User: The target is an ArsR family transcriptional regulator from Clostridium perfringens: MPKVICCESKDNILEIAIKDKYLSLKSLGLLFKLVNNENSITNRRKLKLETLDGDTSLASAFKELQKLGYLKVERNVIEQKGKIESFYKLGIFEI

The starting nanobody, numbered sequentially along its chain, is: DVQLQASGGGSVQAGGSLRLSCVASQNLDDFARLGWYRQVPGSQRERVALIFEDVTLYAGSVEGRFTISRDNAKNSIYLQMNNLKPEDSAVYYCRARGLDAYWGQGTQVTVSS

Predicted starting complex, target first:
């Protein structure tokens, strides 16, 4: 399950995102939920329990956040432990 | 389509100042993020400064020395660079992003010891 990491100040992320005319309200809501879960472990299944949005709406919001440079989904293989680390990285990324 | 024209680079001694300009072919309100980036040969472009409406972000290495600004009437963004250091030498690029991203051509900044 991915861990949420903020690569930018939470205030800066949200202040920019709330003014971004290309970001839908559902995606802004998802971003707000993710930013307030920094250092927590979550996934789409857990987030679905926290919203009335359906699977398609939630998936669309994740794609939009990635397209607009607010979210990166990363997987790192840790060969020493035989494990995969996953991250939801939040920030102001160049796409 | 969208075009960005960057200018204002040059050579300056350490401690000096330069002002970079970037003129967009359309209204700046058509974009979400406006910024300046720089690149040293052999490295990736790095973000130097970003402006979105009244919110500004700076790289830690330039904070307090560089100021990004915009002039909507002139469709222009600026980078005022003060107290320049040799490590600021790079090609500087402006970038405008709405749904898609657009880059200006580079302008060279060279800072001598």
């Amino acid at each position: 399950m991915p861990k949420v990491i903020c690569c930018e100040s939470k205030d800066n992320i949200l202040e920019i995102a709330i003014k971004d005319k290309y970001l839908s309200l559902k995606s802004l809501g998802l971003l707000f939920k993710l930013v307030n879960n920094e250092n927590s472990i979550t996934n789409r299944r857990k987030l679905k329990l926290e919203t009335l949005d359906g699977d398609t709406s939630l998936a669309s919001a994740f794609k939009e956040l990635q397209k607009l440079g607010y979210l990166k989904v990363e997987r790192n293989v840790i060969e020493q432990k035989g494990k995969i680390e996953s991250f939801y990285k939040l920030g102001i990324f160049e796409i | 389509d969208v075009q960005l024209q960057a200018s204002g680079g040059g050579s300056v001694q350490a401690g000096g100042s330069l002002r970079l300009s970037c003129v967009a072919s359309q209204n700046l309100d058509d974009f979400a993020r406006l910024g300046w980036y720089r690149q040293v040969p052999g490295s990736q472009r790095e973000r130097v400064a970003l402006i979105f409406e009244d919110v500004t972000l700076y790289a830690g290495s330039v904070e307090g020395r560089f100021t990004i600004s915009r002039d909507n009437a002139k469709n222009s963004i600026y980078l005022q660079m003060n107290n320049l250091k040799p490590e600021d030498s790079a090609v500087y690029y402006c970038r405008a992003r709405g749904l898609d991203a657009y880059w200006g051509q580079g302008t060279q900044v060279t800072v001598s010891s």

Advisor: Every structure and outcome here reflects a prediction model's view of the interface rather than a laboratory measurement.

User: In CDR2, Val55 rests against target Glu15 and Ile16. Does Val55→Asn improve affinity?

Advisor: Yes, predicted affinity improves, and this candidate becomes the template for further changes. Asn55 hydrogen-bonds to target Glu15 and Lys19, so an amide probably suits this charged helix surface better.

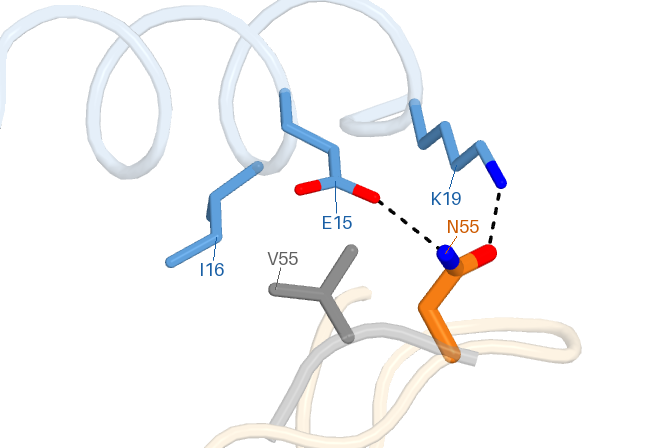
Val55→Asn beside target Glu15, Ile16 and Lys19, with the old side chain gray, the new one orange and target residues blue. The close-ups each come from a single predicted structure, whose polar contacts are dashed; the text goes by what most predictions agree on, which may be fewer bonds.

User: Leu57 touches target Asn12. Is Leu57→Tyr harmful or helpful?

Advisor: Very harmful in the model, which finds no reliable binding arrangement. The larger ring may not fit against the helix.

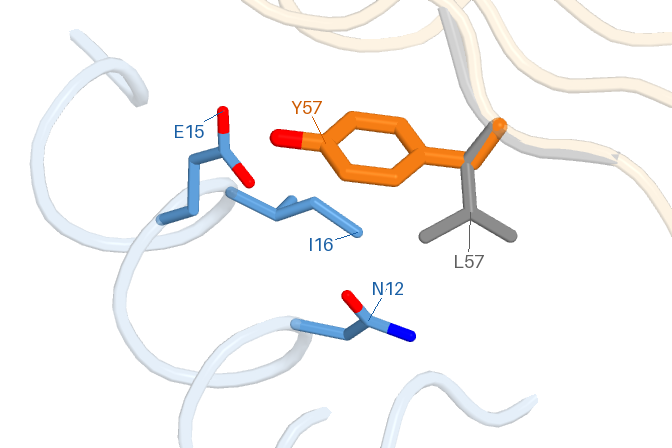
Leu57→Tyr laid onto the template's pose, near target Asn12, Glu15 and Ile16.

User: Arg33 contacts target Asp20, Leu68, Tyr70 and Ile92, while Asn55 bonds to target Glu15 and Lys19. With Arg33→Tyr + Asn55→Phe, is binding tightened or loosened?

Advisor: Greatly loosened, by the prediction, with no trustworthy placement. Losing two polar anchors may be responsible, but neither change can be singled out.

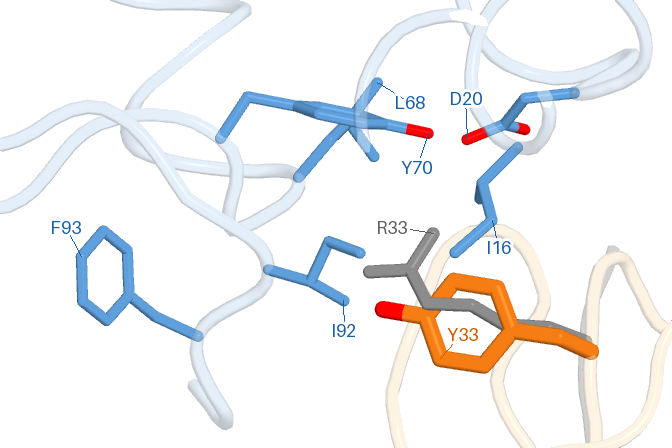
Arg33→Tyr among target Asp20, Leu68, Tyr70 and Ile92.

User: Glu53 lies against target Lys19, and Leu57 against target Asn12. What does Glu53→Ser + Leu57→Phe do to binding?

Advisor: It sharply weakens predicted binding and leaves the docking uncertain. Both candidates with a ring at 57 fare badly, suggesting limited room, though Ser53 may contribute.

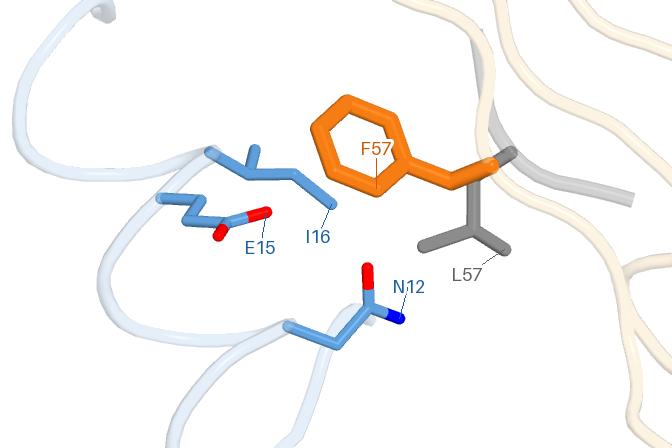
Leu57→Phe near target Asn12, Glu15 and Ile16.

User: Asp29's backbone bonds to target Lys21, and Glu53 touches target Lys19. Does Asp29→Lys + Glu53→Asn improve affinity?

Advisor: No, computed affinity drops. Both contacts persist, but binder Arg33 loses target Asp20 and Tyr70. Making the binder more positive near two target lysines may be unfavorable.

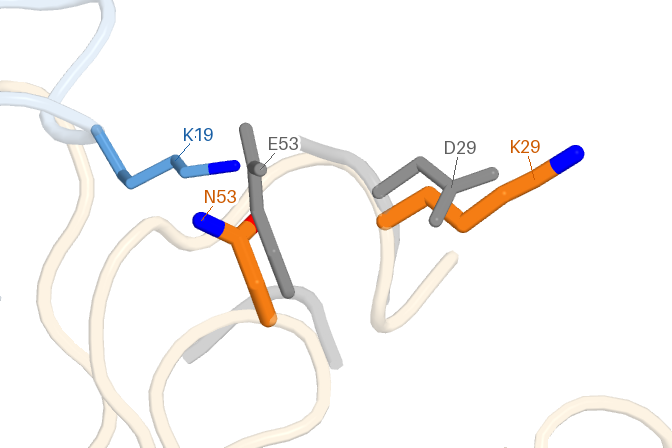
Asp29→Lys + Glu53→Asn, shown with target Lys19.

User: Arg33's contacts include a salt bridge to target Asp20, while Arg95 meets target Glu94 and Ile95. Is Arg33→Tyr + Arg95→Lys harmful or helpful?

Advisor: Helpful, the model predicts, and this becomes the template. Tyr33 nestles against target Ile16 and Ile92, a hydrophobic patch that plausibly prefers a ring. Binder Lys95, Asp30 and Arg97 gain salt bridges to target Glu94, Lys21 and Asp20, respectively. Either change could drive the gain.

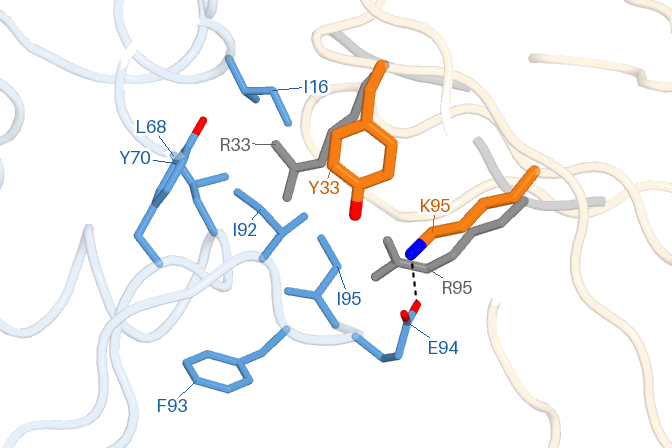
Arg33→Tyr + Arg95→Lys with target Ile16, Ile92, Glu94 and Ile95.

User: Ala32 sits against target Asp20, and Leu99 against target Tyr22. Does Ala32→Ser + Leu99→Arg tighten or loosen binding?

Advisor: It loosens it, going by the prediction. Both contacts remain, and Ser32 adds a hydrogen bond to target Asp20. Burying more polar groups may cost more than that bond repays.

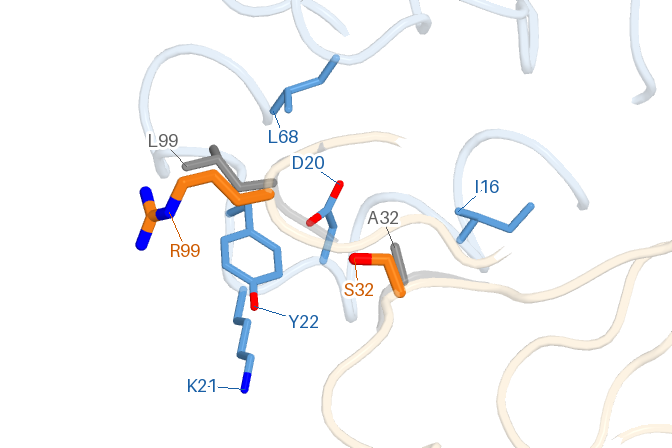
Ala32→Ser + Leu99→Arg near target Asp20, Tyr22 and Leu68.

User: Phe52 covers target Asn12, Glu15 and Ile16, and Ala32 touches target Asp20. What does Ala32→Ser + Phe52→Asn do?

Advisor: Nothing notable; predicted binding holds steady, and the template stays. Ser32 bonds to target Asp20, while Asn52 bonds to target Glu15's backbone and touches target Lys19. Losses elsewhere, including binder Asp30's salt bridge, may balance these gains.

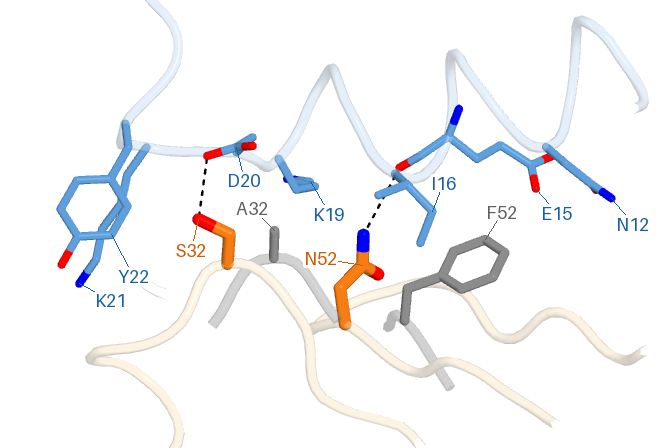
Ala32→Ser + Phe52→Asn with target Glu15, Ile16, Lys19 and Asp20.

User: Does Ala32→Ser alone, at that contact with target Asp20, improve affinity?

Advisor: No, modelled affinity drops steeply. The hydrogen bond forms and no contact disappears, so the contacts don't explain it. By comparison, Asn52 appears to offset the serine's cost in the previous candidate.

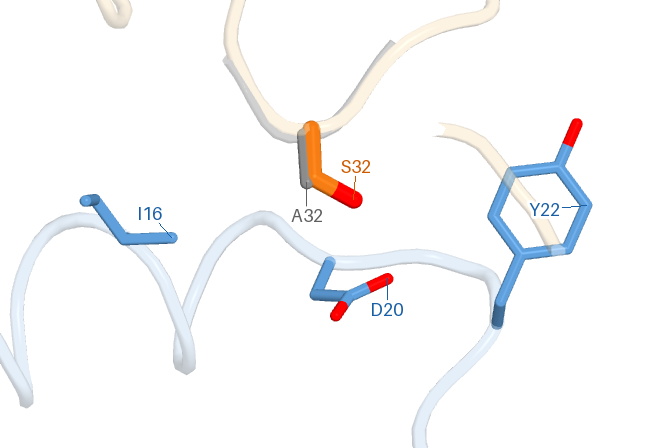
Ala32→Ser beside target Ile16, Asp20 and Tyr22.

User: Asp30 pairs with target Lys21 and bonds through its backbone to target Tyr22; Gly98 grazes target Tyr22 and Leu68. Is Asp30→Gly + Gly98→Ser harmful or helpful?

Advisor: Harmful, as modelled. Ser98 leans on target Tyr22 and Gly30 keeps the backbone bond, but the salt bridge goes. That loss, or altered loop flexibility, could be the cause.

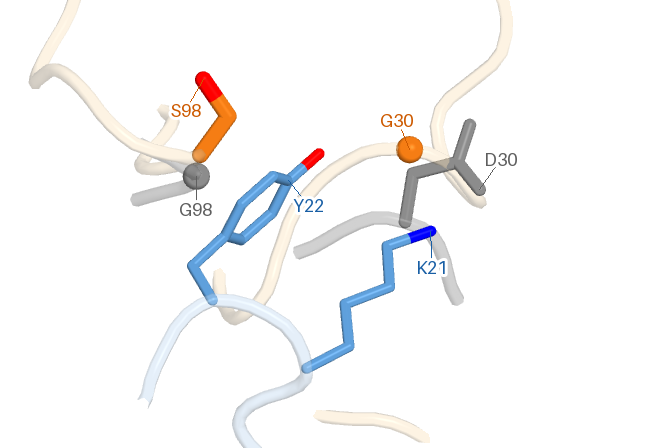
Asp30→Gly + Gly98→Ser with target Lys21 and Tyr22.

User: Tyr33 lies on target Ile16 and Ile92, and Asn55 bonds to target Glu15. With Tyr33→Arg + Asn55→Val, is binding tightened or loosened?

Advisor: Much loosened in the prediction, and the binder shifts. Arg33 bonds to the backbone of target Leu68 and Phe93, while Val55 touches target Glu15 and Ile16. Ring packing and the amide probably matter, in unknown shares.

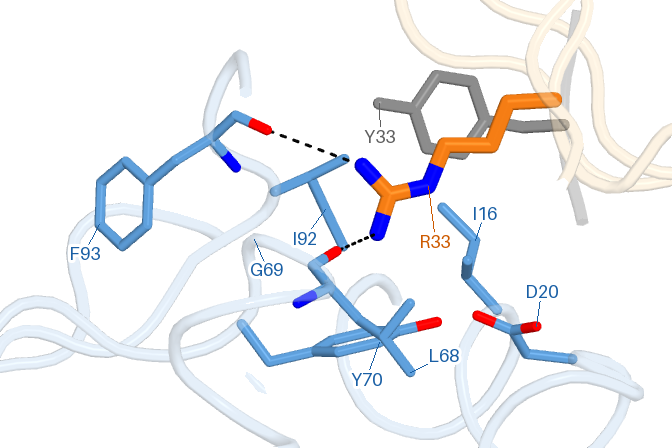
Tyr33→Arg among target Ile16, Leu68, Ile92 and Phe93.

User: Phe52 spans target Asn12, Glu15 and Ile16, and Leu99 meets target Tyr22. What does Phe52→Leu + Leu99→Met do?

Advisor: It weakens computed binding. Met99 additionally reaches target Lys67, but Leu52 retains only target Ile16. Covering less helix without a compensating hydrogen bond may be the problem.

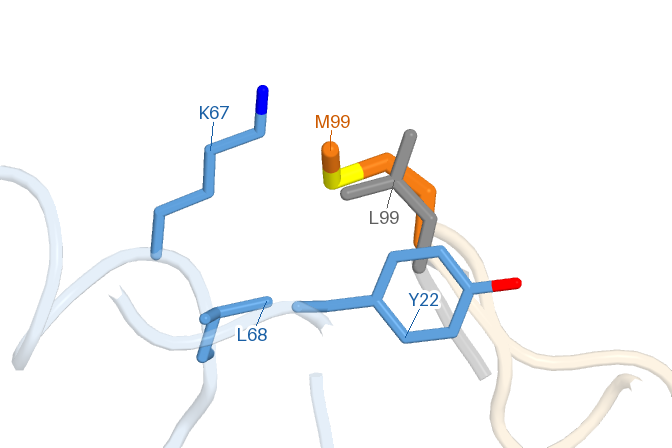
Leu99→Met near target Tyr22, Lys67 and Leu68.

User: Asp30 holds target Lys21 and Tyr22. Does Asp30→Glu improve affinity?

Advisor: No, predicted affinity is steady, so the template keeps aspartate. Glu30 makes the same salt bridge and backbone bond, suggesting either acid fits.

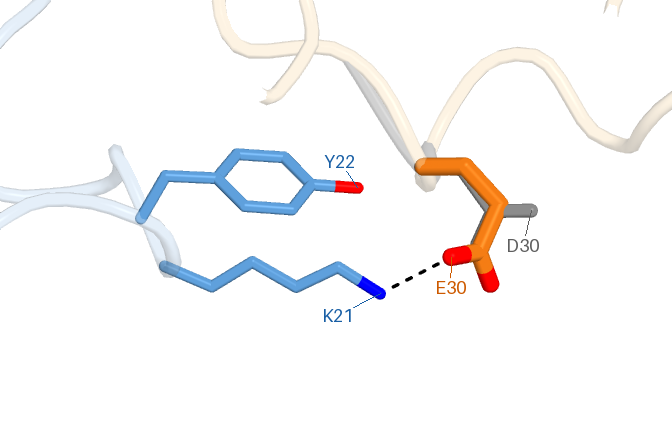
Asp30→Glu beside target Lys21 and Tyr22.

User: Asp30 has those same partners, and Gly98 skims target Tyr22 and Leu68. Is Asp30→Trp + Gly98→Gln harmful or helpful?

Advisor: Severely harmful, according to the model, which cannot place the binder with confidence. Added bulk around target Tyr22 and the lost charge are possible reasons.

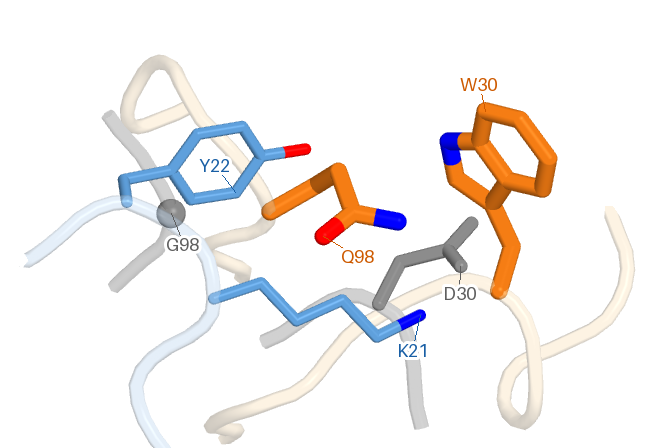
Asp30→Trp + Gly98→Gln with target Lys21 and Tyr22.

User: With Gly98→Pro alone, at that light contact with target Tyr22 and Leu68, is binding tightened or loosened?

Advisor: Predicted binding is far looser, and no dependable complex emerges. Proline restricts the backbone and may forbid a CDR3 shape that glycine allows.

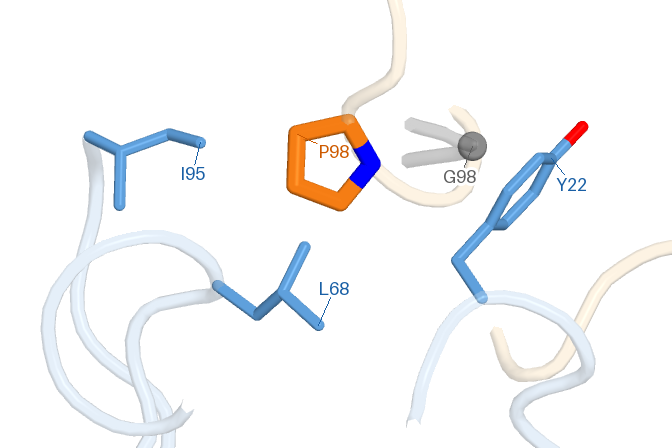
Gly98→Pro near target Tyr22, Leu68 and Ile95.

User: Phe52 rests on target Asn12, Glu15 and Ile16, and Leu99 on target Tyr22. What does Phe52→Asn + Leu99→Trp do?

Advisor: It strengthens predicted binding, making this the template. Trp99 spreads across target Tyr22, Lys67 and Leu68. Asn52 bonds to target Glu15's backbone, and binder Asp54 forms a salt bridge with target Lys19, although binder Asp30 loses its own. The broad indole probably buries more surface, but both changes may contribute.

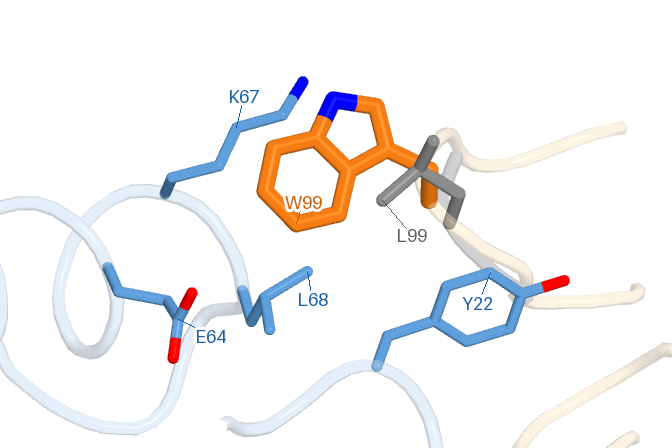
Leu99→Trp with target Tyr22, Glu64, Lys67 and Leu68.

User: Tyr33 contacts target Ile16 and Ile92, and binder Leu50 also touches the latter. Does Tyr33→Ile + Leu50→Gln improve affinity?

Advisor: No, expected affinity falls sharply. Ile33 reaches only target Ile16, and Gln50 scarcely meets either target isoleucine. The hydrophobic patch is probably left poorly covered.

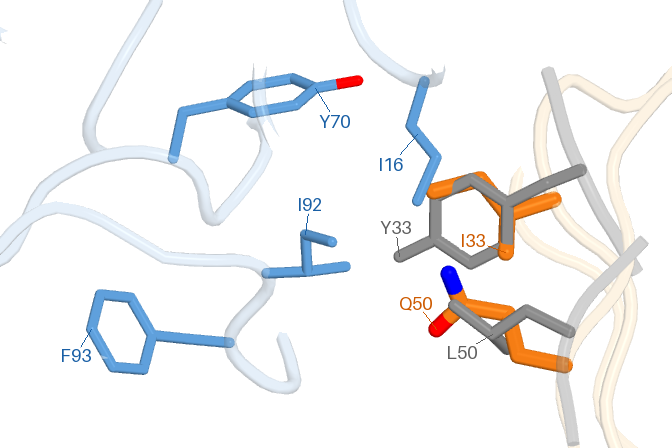
Tyr33→Ile + Leu50→Gln near target Ile16, Tyr70 and Ile92.

User: Leu50 sits on target Ile92. Is Leu50→Phe harmful or helpful?

Advisor: Harmful, by the prediction. Phe50 meets target Ile16 instead, binder Tyr33 loses target Ile92, and binder Asn52 loses its helix contacts. The ring seems to crowd its neighbors.

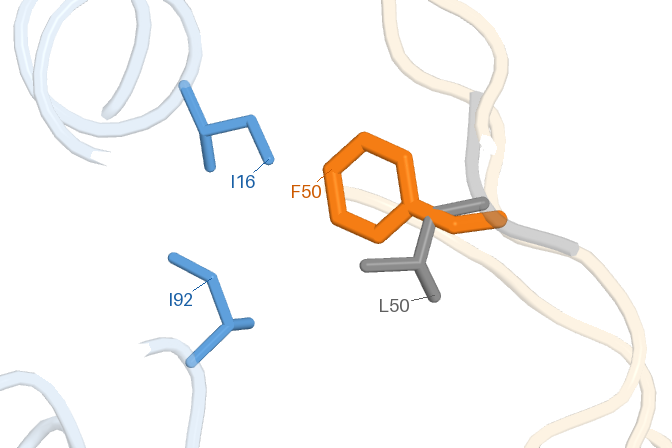
Leu50→Phe beside target Ile16 and Ile92.

User: Which candidate is best overall?

Advisor: The one carrying Arg33→Tyr + Phe52→Asn + Val55→Asn + Arg95→Lys + Leu99→Trp. It has a confidently modelled interface and is predicted to bind far better than the start: DVQLQASGGGSVQAGGSLRLSCVASQNLDDFAYLGWYRQVPGSQRERVALINEDNTLYAGSVEGRFTISRDNAKNSIYLQMNNLKPEDSAVYYCKARGWDAYWGQGTQVTVSS

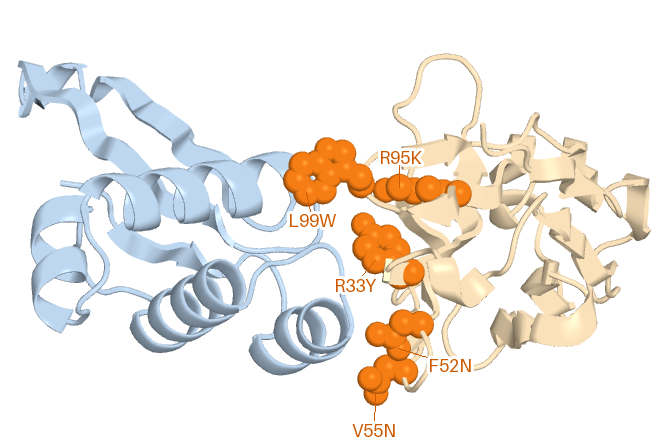
The final complex, with the target pale blue, the binder pale orange and side chains that differ from the start as orange spheres.

User: What does this target want from a binder?

Advisor: The predictions favor well-fitted nonpolar cover in two places: binder Tyr33 and Leu50 over the patch formed by target Ile16 and Ile92, and binder Trp99 across target Tyr22, Lys67 and Leu68. Along the target helix bearing Glu15 and Lys19, they favor compact polar side chains, namely binder Asn52, Asp54 and Asn55. Complementary charges complete the interface, with binder Arg47, Arg97 and Asp100 pairing with target Glu8, Asp20 and Lys67, though no candidate varies those three. Of the retained changes, only Val55→Asn is tested alone.

On the binder, the predictions favor keeping alanine at 32, glycine at 98, leucine at 50 and 57, and an acid at 30. They argue against rings at 50 or 57, proline at 98, and serine at 32, despite its extra hydrogen bond.